# Fitting a helical minibinder to a DUF1854 protein

This site on a DUF1854 domain-containing protein from Bacillota mixes exposed hydrophobic and aromatic side chains with polar loops and scattered charges. A binder has to cover the greasy patches while satisfying the polar groups it takes away from water. All structures and effects described here were computed, not measured.

Target sequence: MKVPYIQGDNAKIERADLTHVNVTMYDGRKFENVQPRRLFPISGLRKYITLLDSEEKEVAIIRNLDTLMEDSKNAVDQCLNQYYLVPKIIRLYEIKEISGNINMHVLTDKGERKFEIWHRYNDIKIIHGTRMLFRDTADNRYEIEDIDKLDKVSRTKLATFI

Starting binder: MYFFKKNFEALEKYFERFFDKDDSSSSSDRKEIKKLYEMMLKAAESGNFEAFFFLERALQKFAEKLDKQ

Computed backbone of the complex, before any changes:
């Protein structure tokens, strides 16, 4: 079955978090906590934006972002900007506490990163039980998209740290 | 290339919407799209950013063509 196209006259889109939106179709269908992603991330920044559910299945497509109502366009733009800015952690090589600070060594979609986190409760955020956001001491951000999709070694290292 | 691999899967799913498995008239478009995907994957694996950019743009134009049918 074909997924719906979204345009300015058939849906309202509101930001749900850093990289996710809630969609209310005017026909009554709702898609909550879906992630906008560019189908053509290098050549086509404003056309063919797919909306993915938590299983990364496509639920809707925006053919042209500029046809959306201003508030909906801004919600999607903000989420796209954050998604492509924030490195996605694929593998956790090391997490340890040194002198009260948390030191992490990770592989991300943008390469390896080593960083420090000062405030466990302020700088590590768990969202909906499976997603994590990290802020390092230089105010850079990193994301685990889904803890349950990490390899077992990475999950174990993360779990011992709570 | 983890970024390109995830994006490639999304592209493949998007283009599947235009092809009925029983429609023989779409077989040449399906072949062309698959060829472009394979060339894009090769470009990404070799670090050939310029080739990847041109191939991605070709796929975008193909999507625009199919949308008008």
């Amino acid at each position: 079955m074909k997924v719906p196209y979204i345009q300015g006259d058939n849906a309202k889109i509101e930001r749900a978090d850093l990289t996710h939106v809630n969609v209310t179709m005017y026909d009554g269908r709702k898609f909550e906590n879906v992630q906008p992603r560019r189908l053509f991330p290098i050549s086509g920044l404003r056309k063919y934006i797919t909306l993915l559910d938590s299983e990364e299945k496509e639920v809707a497509i925006i053919r042209n972002l500029d046809t959306l109502m201003e508030d909906s366009k801004n919600a999607v733009d903000q989420c796209l900007n954050q998604y492509y800015l924030v490195p996605k952690i694929i593998r956790l090589y090391e997490i340890k506490e040194i002198s009260g600070n948390i030191n992490m060594h990770v592989l991300t979609d943008k390469g390896e990163r080593k960083f420090e986190i000062w405030h466990r409760y302020n700088d590590i955020k768990i969202i909906h039980g499976t997603r994590m956001l990290f802020r390092d001491t230089a105010d850079n951000r990193y994301e685990i998209e889904d803890i349950d999709k990490l390899d077992k070694v990475s999950r174990t290292k993360l779990a011992t740290f709570i | 290339m983890y970024f390109f691999k995830k994006n490639f899967e999304a592209l493949e799913k998007y283009f599947e919407r235009f092809f009925d498995k029983d429609d023989s008239s779409s077989s040449s478009d399906r072949k062309e799209i698959k060829k472009l995907y394979e060339m894009m994957l090769k470009a990404a694996e070799s670090g050939n950013f310029e080739a990847f950019f041109f191939l991605e743009r070709a796929l975008q134009k193909f999507a625009e063509k199919l949308d008008k049918q």

The binder met the target through helices 1 and 3. Each mutant carried one substitution and was compared with the best design so far.

## 1. Q60W

Binder Q60, in helix 3, lay against target F40 and Y48 and hydrogen-bonded to S43. With tryptophan there, predicted affinity was essentially unchanged, so glutamine stayed. The indole covered target F40, S43 and G44 but gave up Y48 and the hydrogen bond, probably an even trade.

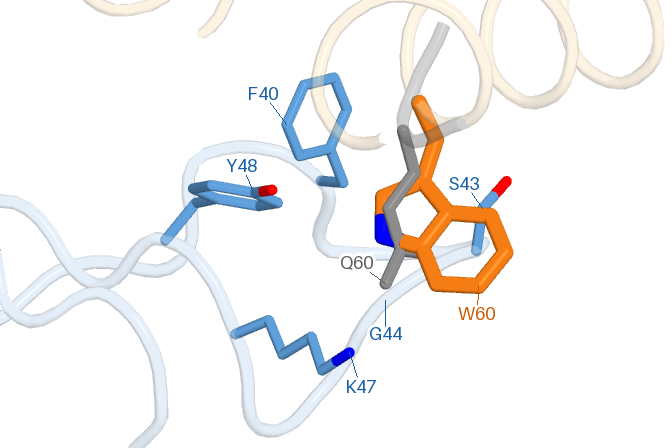
Q60W beside target F40, S43, G44, K47 and Y48, with the old side chain gray, the new one orange and target residues blue. Here and below, any dashes link polar atoms that lie close in one sampled model; a bond that most other predictions lack is treated as absent in the text.

## 2. F53K

Binder F53, in helix 3, touched target I42 and S43. Lysine increased predicted affinity and was carried forward. It still reached I42, and binder D67 gained a salt bridge with target R63. Lysine's methylenes may supply enough hydrophobic contact while its charged tip suits the solvent.

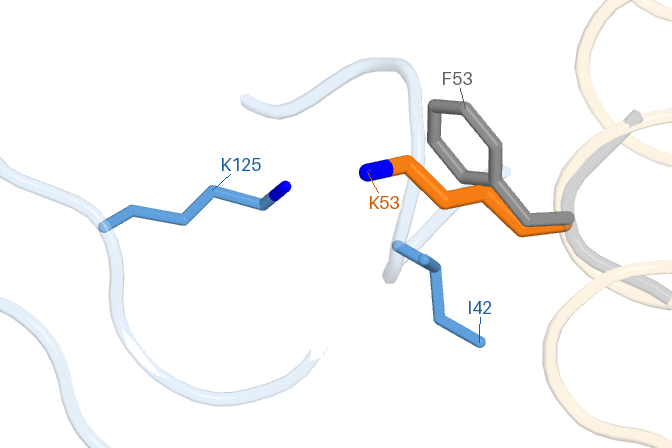
F53K with target I42 and K125.

## 3. F49Q

Binder F49, early in helix 3, had no persistent partner on the target. Glutamine left predicted affinity about level and was not adopted. It found no partner either, and the loss of a salt bridge between binder E64 and target K47 had no evident cost.

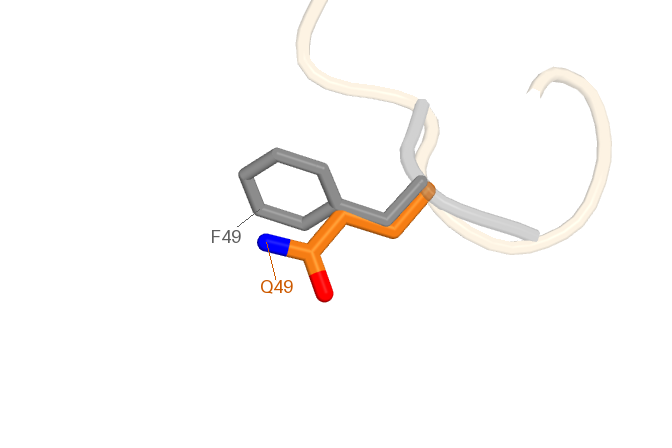
F49Q, with no target residue near enough to draw.

## 4. E50Q

Neighbouring binder E50 also made no lasting contact. Neutralizing it made little difference to predicted affinity, and glutamate was retained. The amide likewise stayed clear of the target, suggesting that charge matters little here.

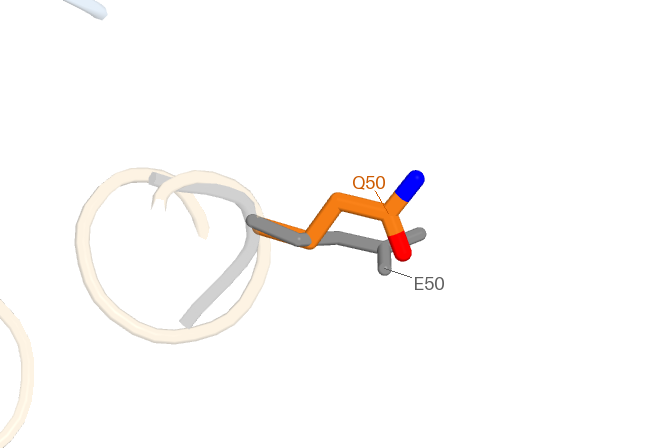
E50Q, with no target residue in range.

## 5. D67R

Binder D67, near the end of helix 3, hydrogen-bonded to target Y5 and Y48, rested against Y48 and paired with R63. Predicted affinity decreased sharply with arginine, which was rejected. The model could no longer place the binder reliably. A long cation facing target R63 probably replaced attraction with repulsion and disrupted the tyrosine hydrogen bonds.

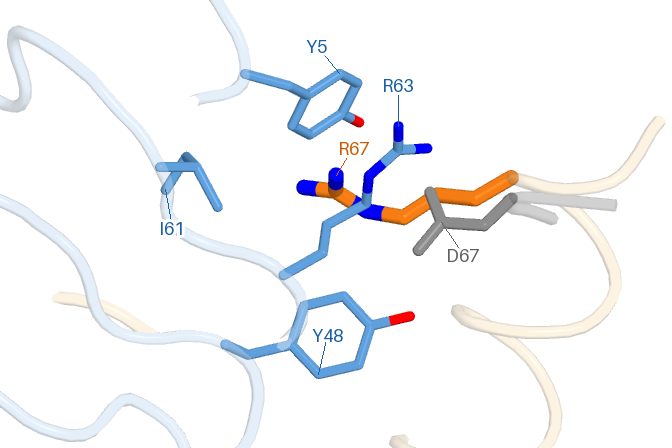
D67R superimposed on the earlier pose, with target Y5, Y48, I61 and R63.

## 6. E64D

Binder E64, in helix 3, formed a salt bridge with target K47 and met Y48 through packing and a backbone hydrogen bond. Shortening it to aspartate held predicted affinity roughly steady, so E64 remained. Aspartate kept the salt bridge and still touched and hydrogen-bonded to Y48, so either acid apparently reaches.

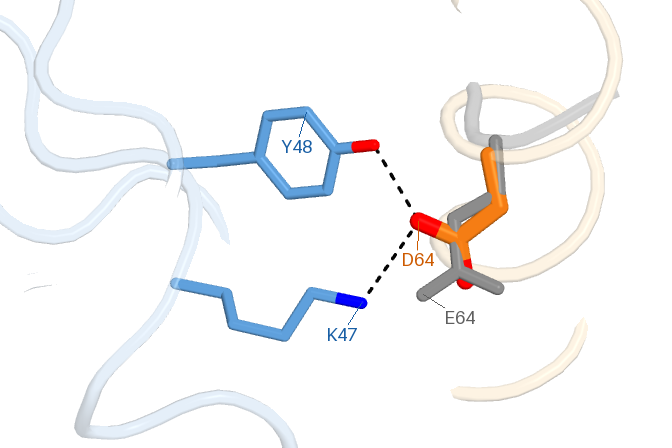
E64D with target K47 and Y48.

## 7. Q60Y

In the best design so far, binder Q60 leaned on target F40 and Y48. Tyrosine brought an increase in predicted affinity and was kept. Its ring spanned target F40, S43, G44, K47 and Y48, while binder F15 and A63 gained contact with F40 and binder N7 lost target L39 and P41. The gain plausibly came from more hydrophobic cover for both F40 and Y48, the latter of which tryptophan had missed.

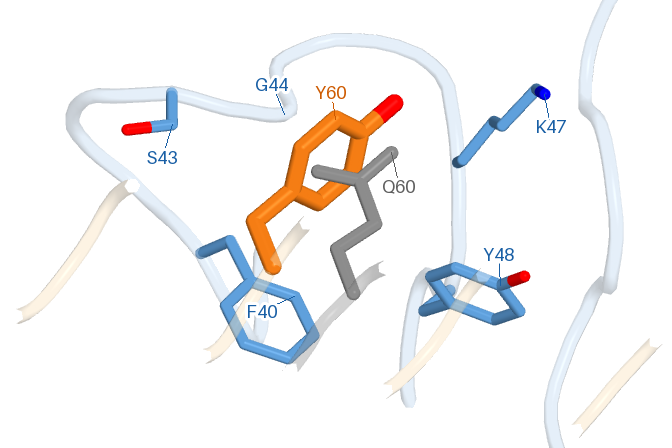
Q60Y with target F40, S43, G44, K47 and Y48.

## 8. Y60L

Binder Y60 now stretched from target F40 across S43 and G44 to K47 and Y48. Predicted affinity hardly moved with leucine, and tyrosine stayed. Leucine touched only F40 and Y48, while binder N7 recovered its contacts. This suggests that nonpolar contact with those target rings matters more than aromaticity or extra reach.

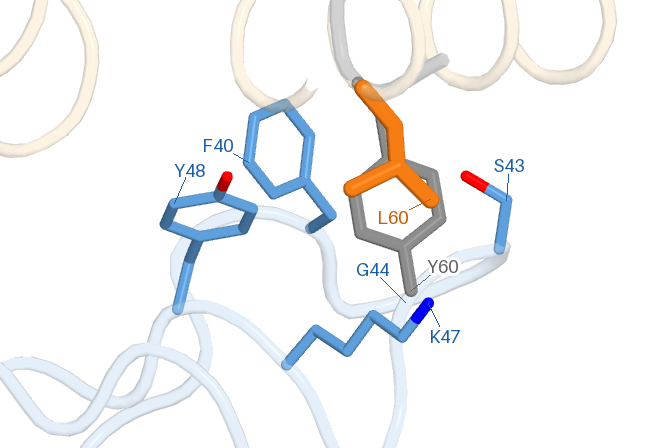
Y60L with target F40, S43, G44, K47 and Y48.

## 9. Y14F

Binder Y14, in helix 1, sat against target L39, Y48 and I61. Removing its hydroxyl increased predicted affinity, and F14 joined the best design so far. The ring kept those neighbours and added target F40. The hydroxyl had made no hydrogen bond to the target, so burying it in this greasy patch had probably carried a desolvation cost.

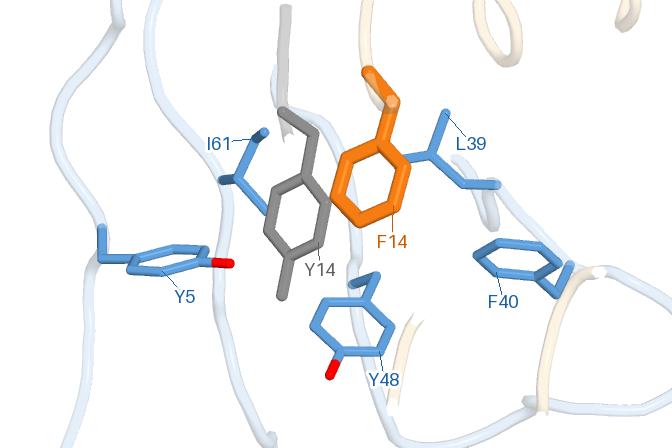
Y14F with target Y5, L39, F40, Y48 and I61.

## 10. E56A

Binder E56, in helix 3, touched target F40 and I42 and hydrogen-bonded to the backbone of I42 and S43 and to the S43 side chain. Alanine caused a large decrease in predicted affinity and was discarded. It touched only I42, the binder shifted, and binder K53 and R57 lost packing against the same target loop. The hydrogen bonds had probably fixed the helix in place.

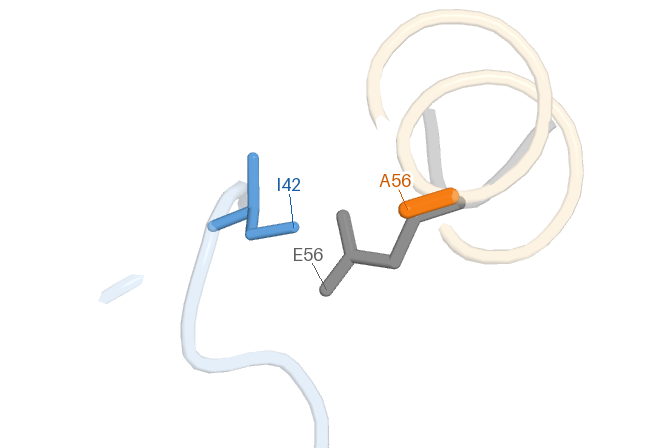
E56A with target I42.

## 11. E56Q

Glutamine offered the length of binder E56 without its charge, at the same target I42–S43 loop. Predicted affinity decreased steeply, so glutamate stayed. No dependable binding mode emerged. An amide replaces an accepting oxygen with a donor, which probably suits the loop's backbone NH groups poorly.

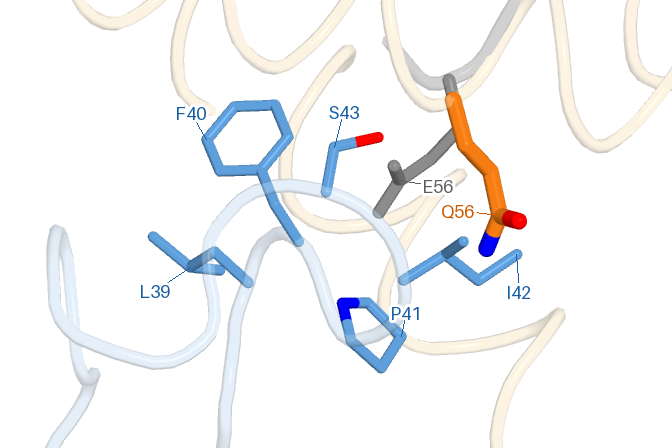
E56Q superimposed on the earlier pose, with target L39 through S43.

## 12. E56L

Leucine put a branched hydrocarbon where binder E56 had met target F40, I42 and S43. The decrease in predicted affinity was large, and the mutant was dropped. In a displaced pose, leucine lay against target P41 and I42, and binder R57 lost S43. Hydrophobic contact apparently could not repay the missing hydrogen bonds.

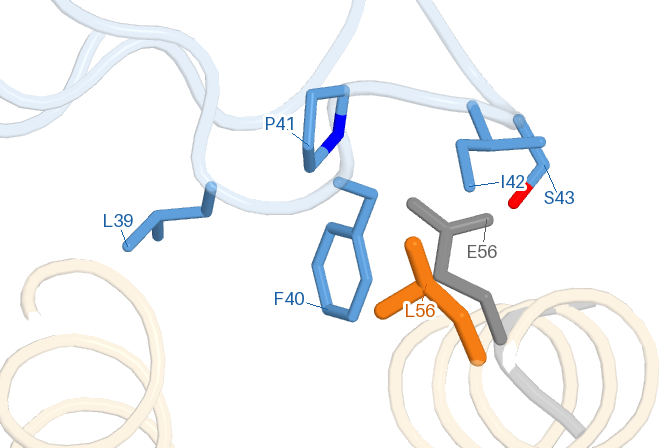
E56L with target L39 through S43.

## 13. E56F

Phenylalanine set an aromatic ring in place of binder E56, which touched target F40 and hydrogen-bonded to the adjoining loop. This mutant showed a severe decrease in predicted affinity and was set aside. Its placement on the target was uncertain. The ring likely crowded the loop while leaving its donors unsatisfied.

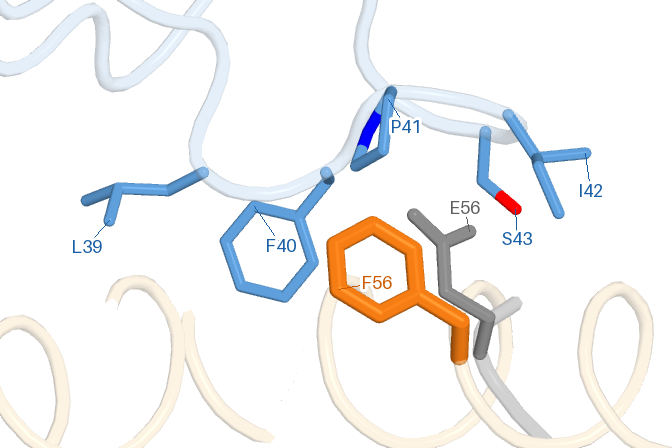
E56F superimposed on the earlier pose, with target L39 through S43.

## 14. I33L

Binder I33, in helix 2, made no sustained contact with the target. Predicted affinity increased with leucine, which was carried forward. L33 did not reach the target either, but binder Y2 gained contact with target K88 and D109 and a hydrogen bond to E145. Leucine favors helices and may have adjusted the bundle, though the local contacts do not explain the gain.

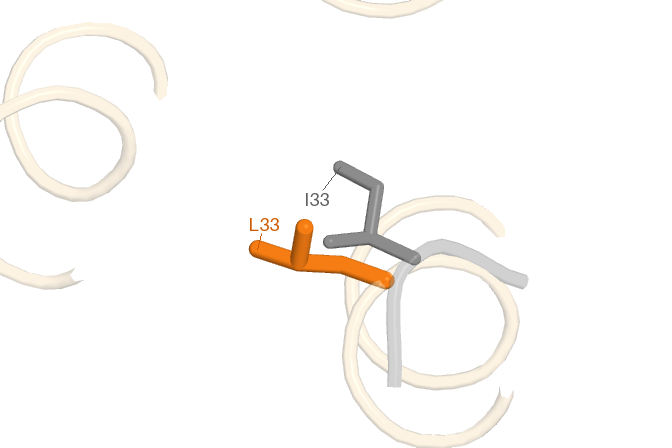
I33L, with no target residue close enough to show.

## 15. E56D

Aspartate preserved the charge of binder E56 on a shorter arm, facing target F40, I42 and S43. Predicted affinity decreased, though less than with the uncharged replacements, and glutamate was retained. Aspartate made the same contacts and hydrogen bonds, so their presence alone does not explain the difference. The carboxylate seems essential, with glutamate's reach perhaps giving better geometry.

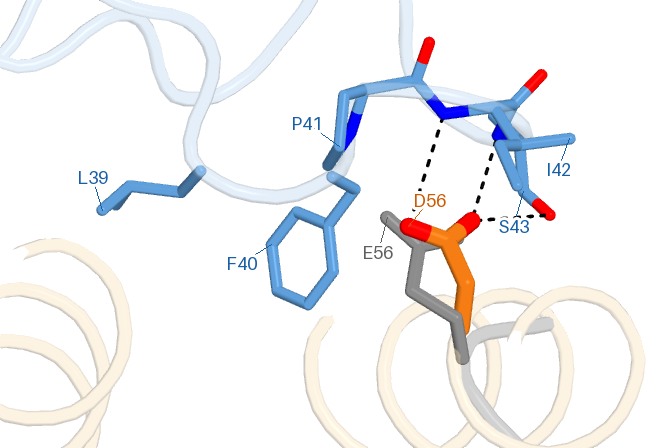
E56D with target L39 through S43.

## 16. F52L

Binder F52, in helix 3, rested on target I42. Leucine decreased predicted affinity and was not kept. It made no lasting target contact, and binder Y2 lost target K88, D109 and E145. The smaller side chain probably fell short of I42 and may also have changed how the binder's helices sat together.

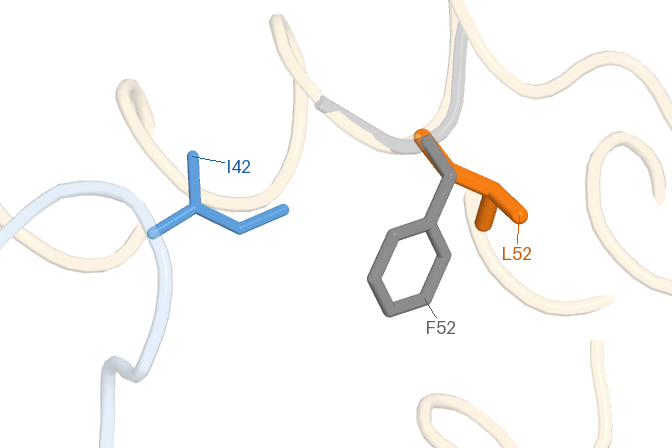
F52L with target I42.

## 17. A63V

Binder A63, in helix 3, tucked against target F40. A decrease in predicted affinity followed with valine, so alanine stayed. Valine added target Y48, but binder F15 lost F40 and binder R57 lost its backbone hydrogen bond to target S43. A beta-branched residue, less comfortable in a helix, may have wedged this close approach apart.

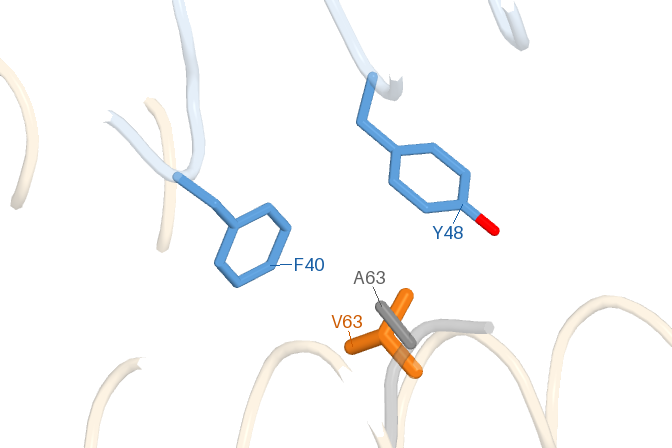
A63V with target F40 and Y48.

## 18. F3M

Binder F3, at the start of helix 1, contacted target Y83 and Y84. Methionine gave about the same predicted affinity and was not taken up. It touched both tyrosines, although binder Y2 lost target K88. A flexible hydrophobic chain appears to serve here as well as a ring.

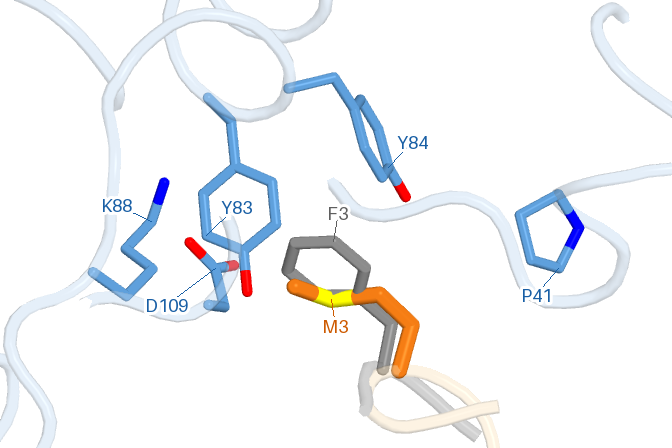
F3M with target P41, Y83, Y84, K88 and D109.

## What this target wants from a binder

The best design overall combined F53K, Q60Y, Y14F and I33L. Its predicted affinity was far above that of the starting binder, and its interface was modelled with confidence.

Final binder: MYFFKKNFEALEKFFERFFDKDDSSSSSDRKELKKLYEMMLKAAESGNFEAFKFLERALYKFAEKLDKQ

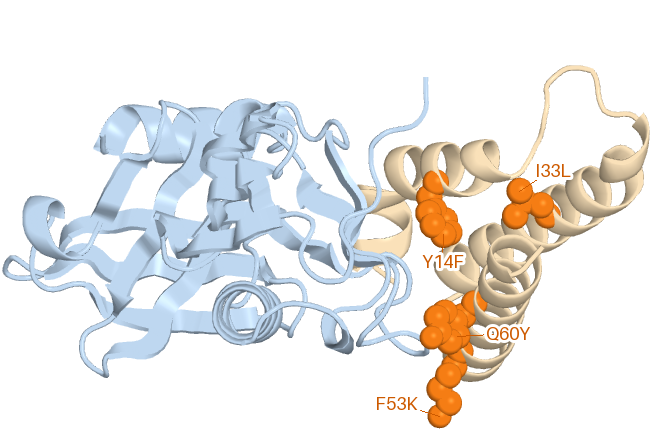
The final complex, with the target pale blue, the binder pale orange and the substituted side chains as orange spheres.

The predictions favor a hydrophobic centre held in register by acidic side chains. Binder position 56 wants a carboxylate, preferably glutamate, for the target's I42–S43 loop. Binder position 67 suits aspartate, facing target Y5, Y48 and R63, while position 64 accepts either acid opposite target K47.

Around target L39, F40, Y48 and I61, the models prefer phenylalanine at binder position 14, tyrosine or leucine at 60, and a small alanine at 63. Beside target I42, they favor phenylalanine at binder position 52 and lysine at 53. Binder position 3 can cover target Y83 and Y84 with phenylalanine or methionine, and leucine is preferred at 33, away from the interface.

The predictions argue against an uncharged residue at binder position 56, arginine at 67, a hydroxyl on the ring at 14, less bulk at 52 and branching at 63.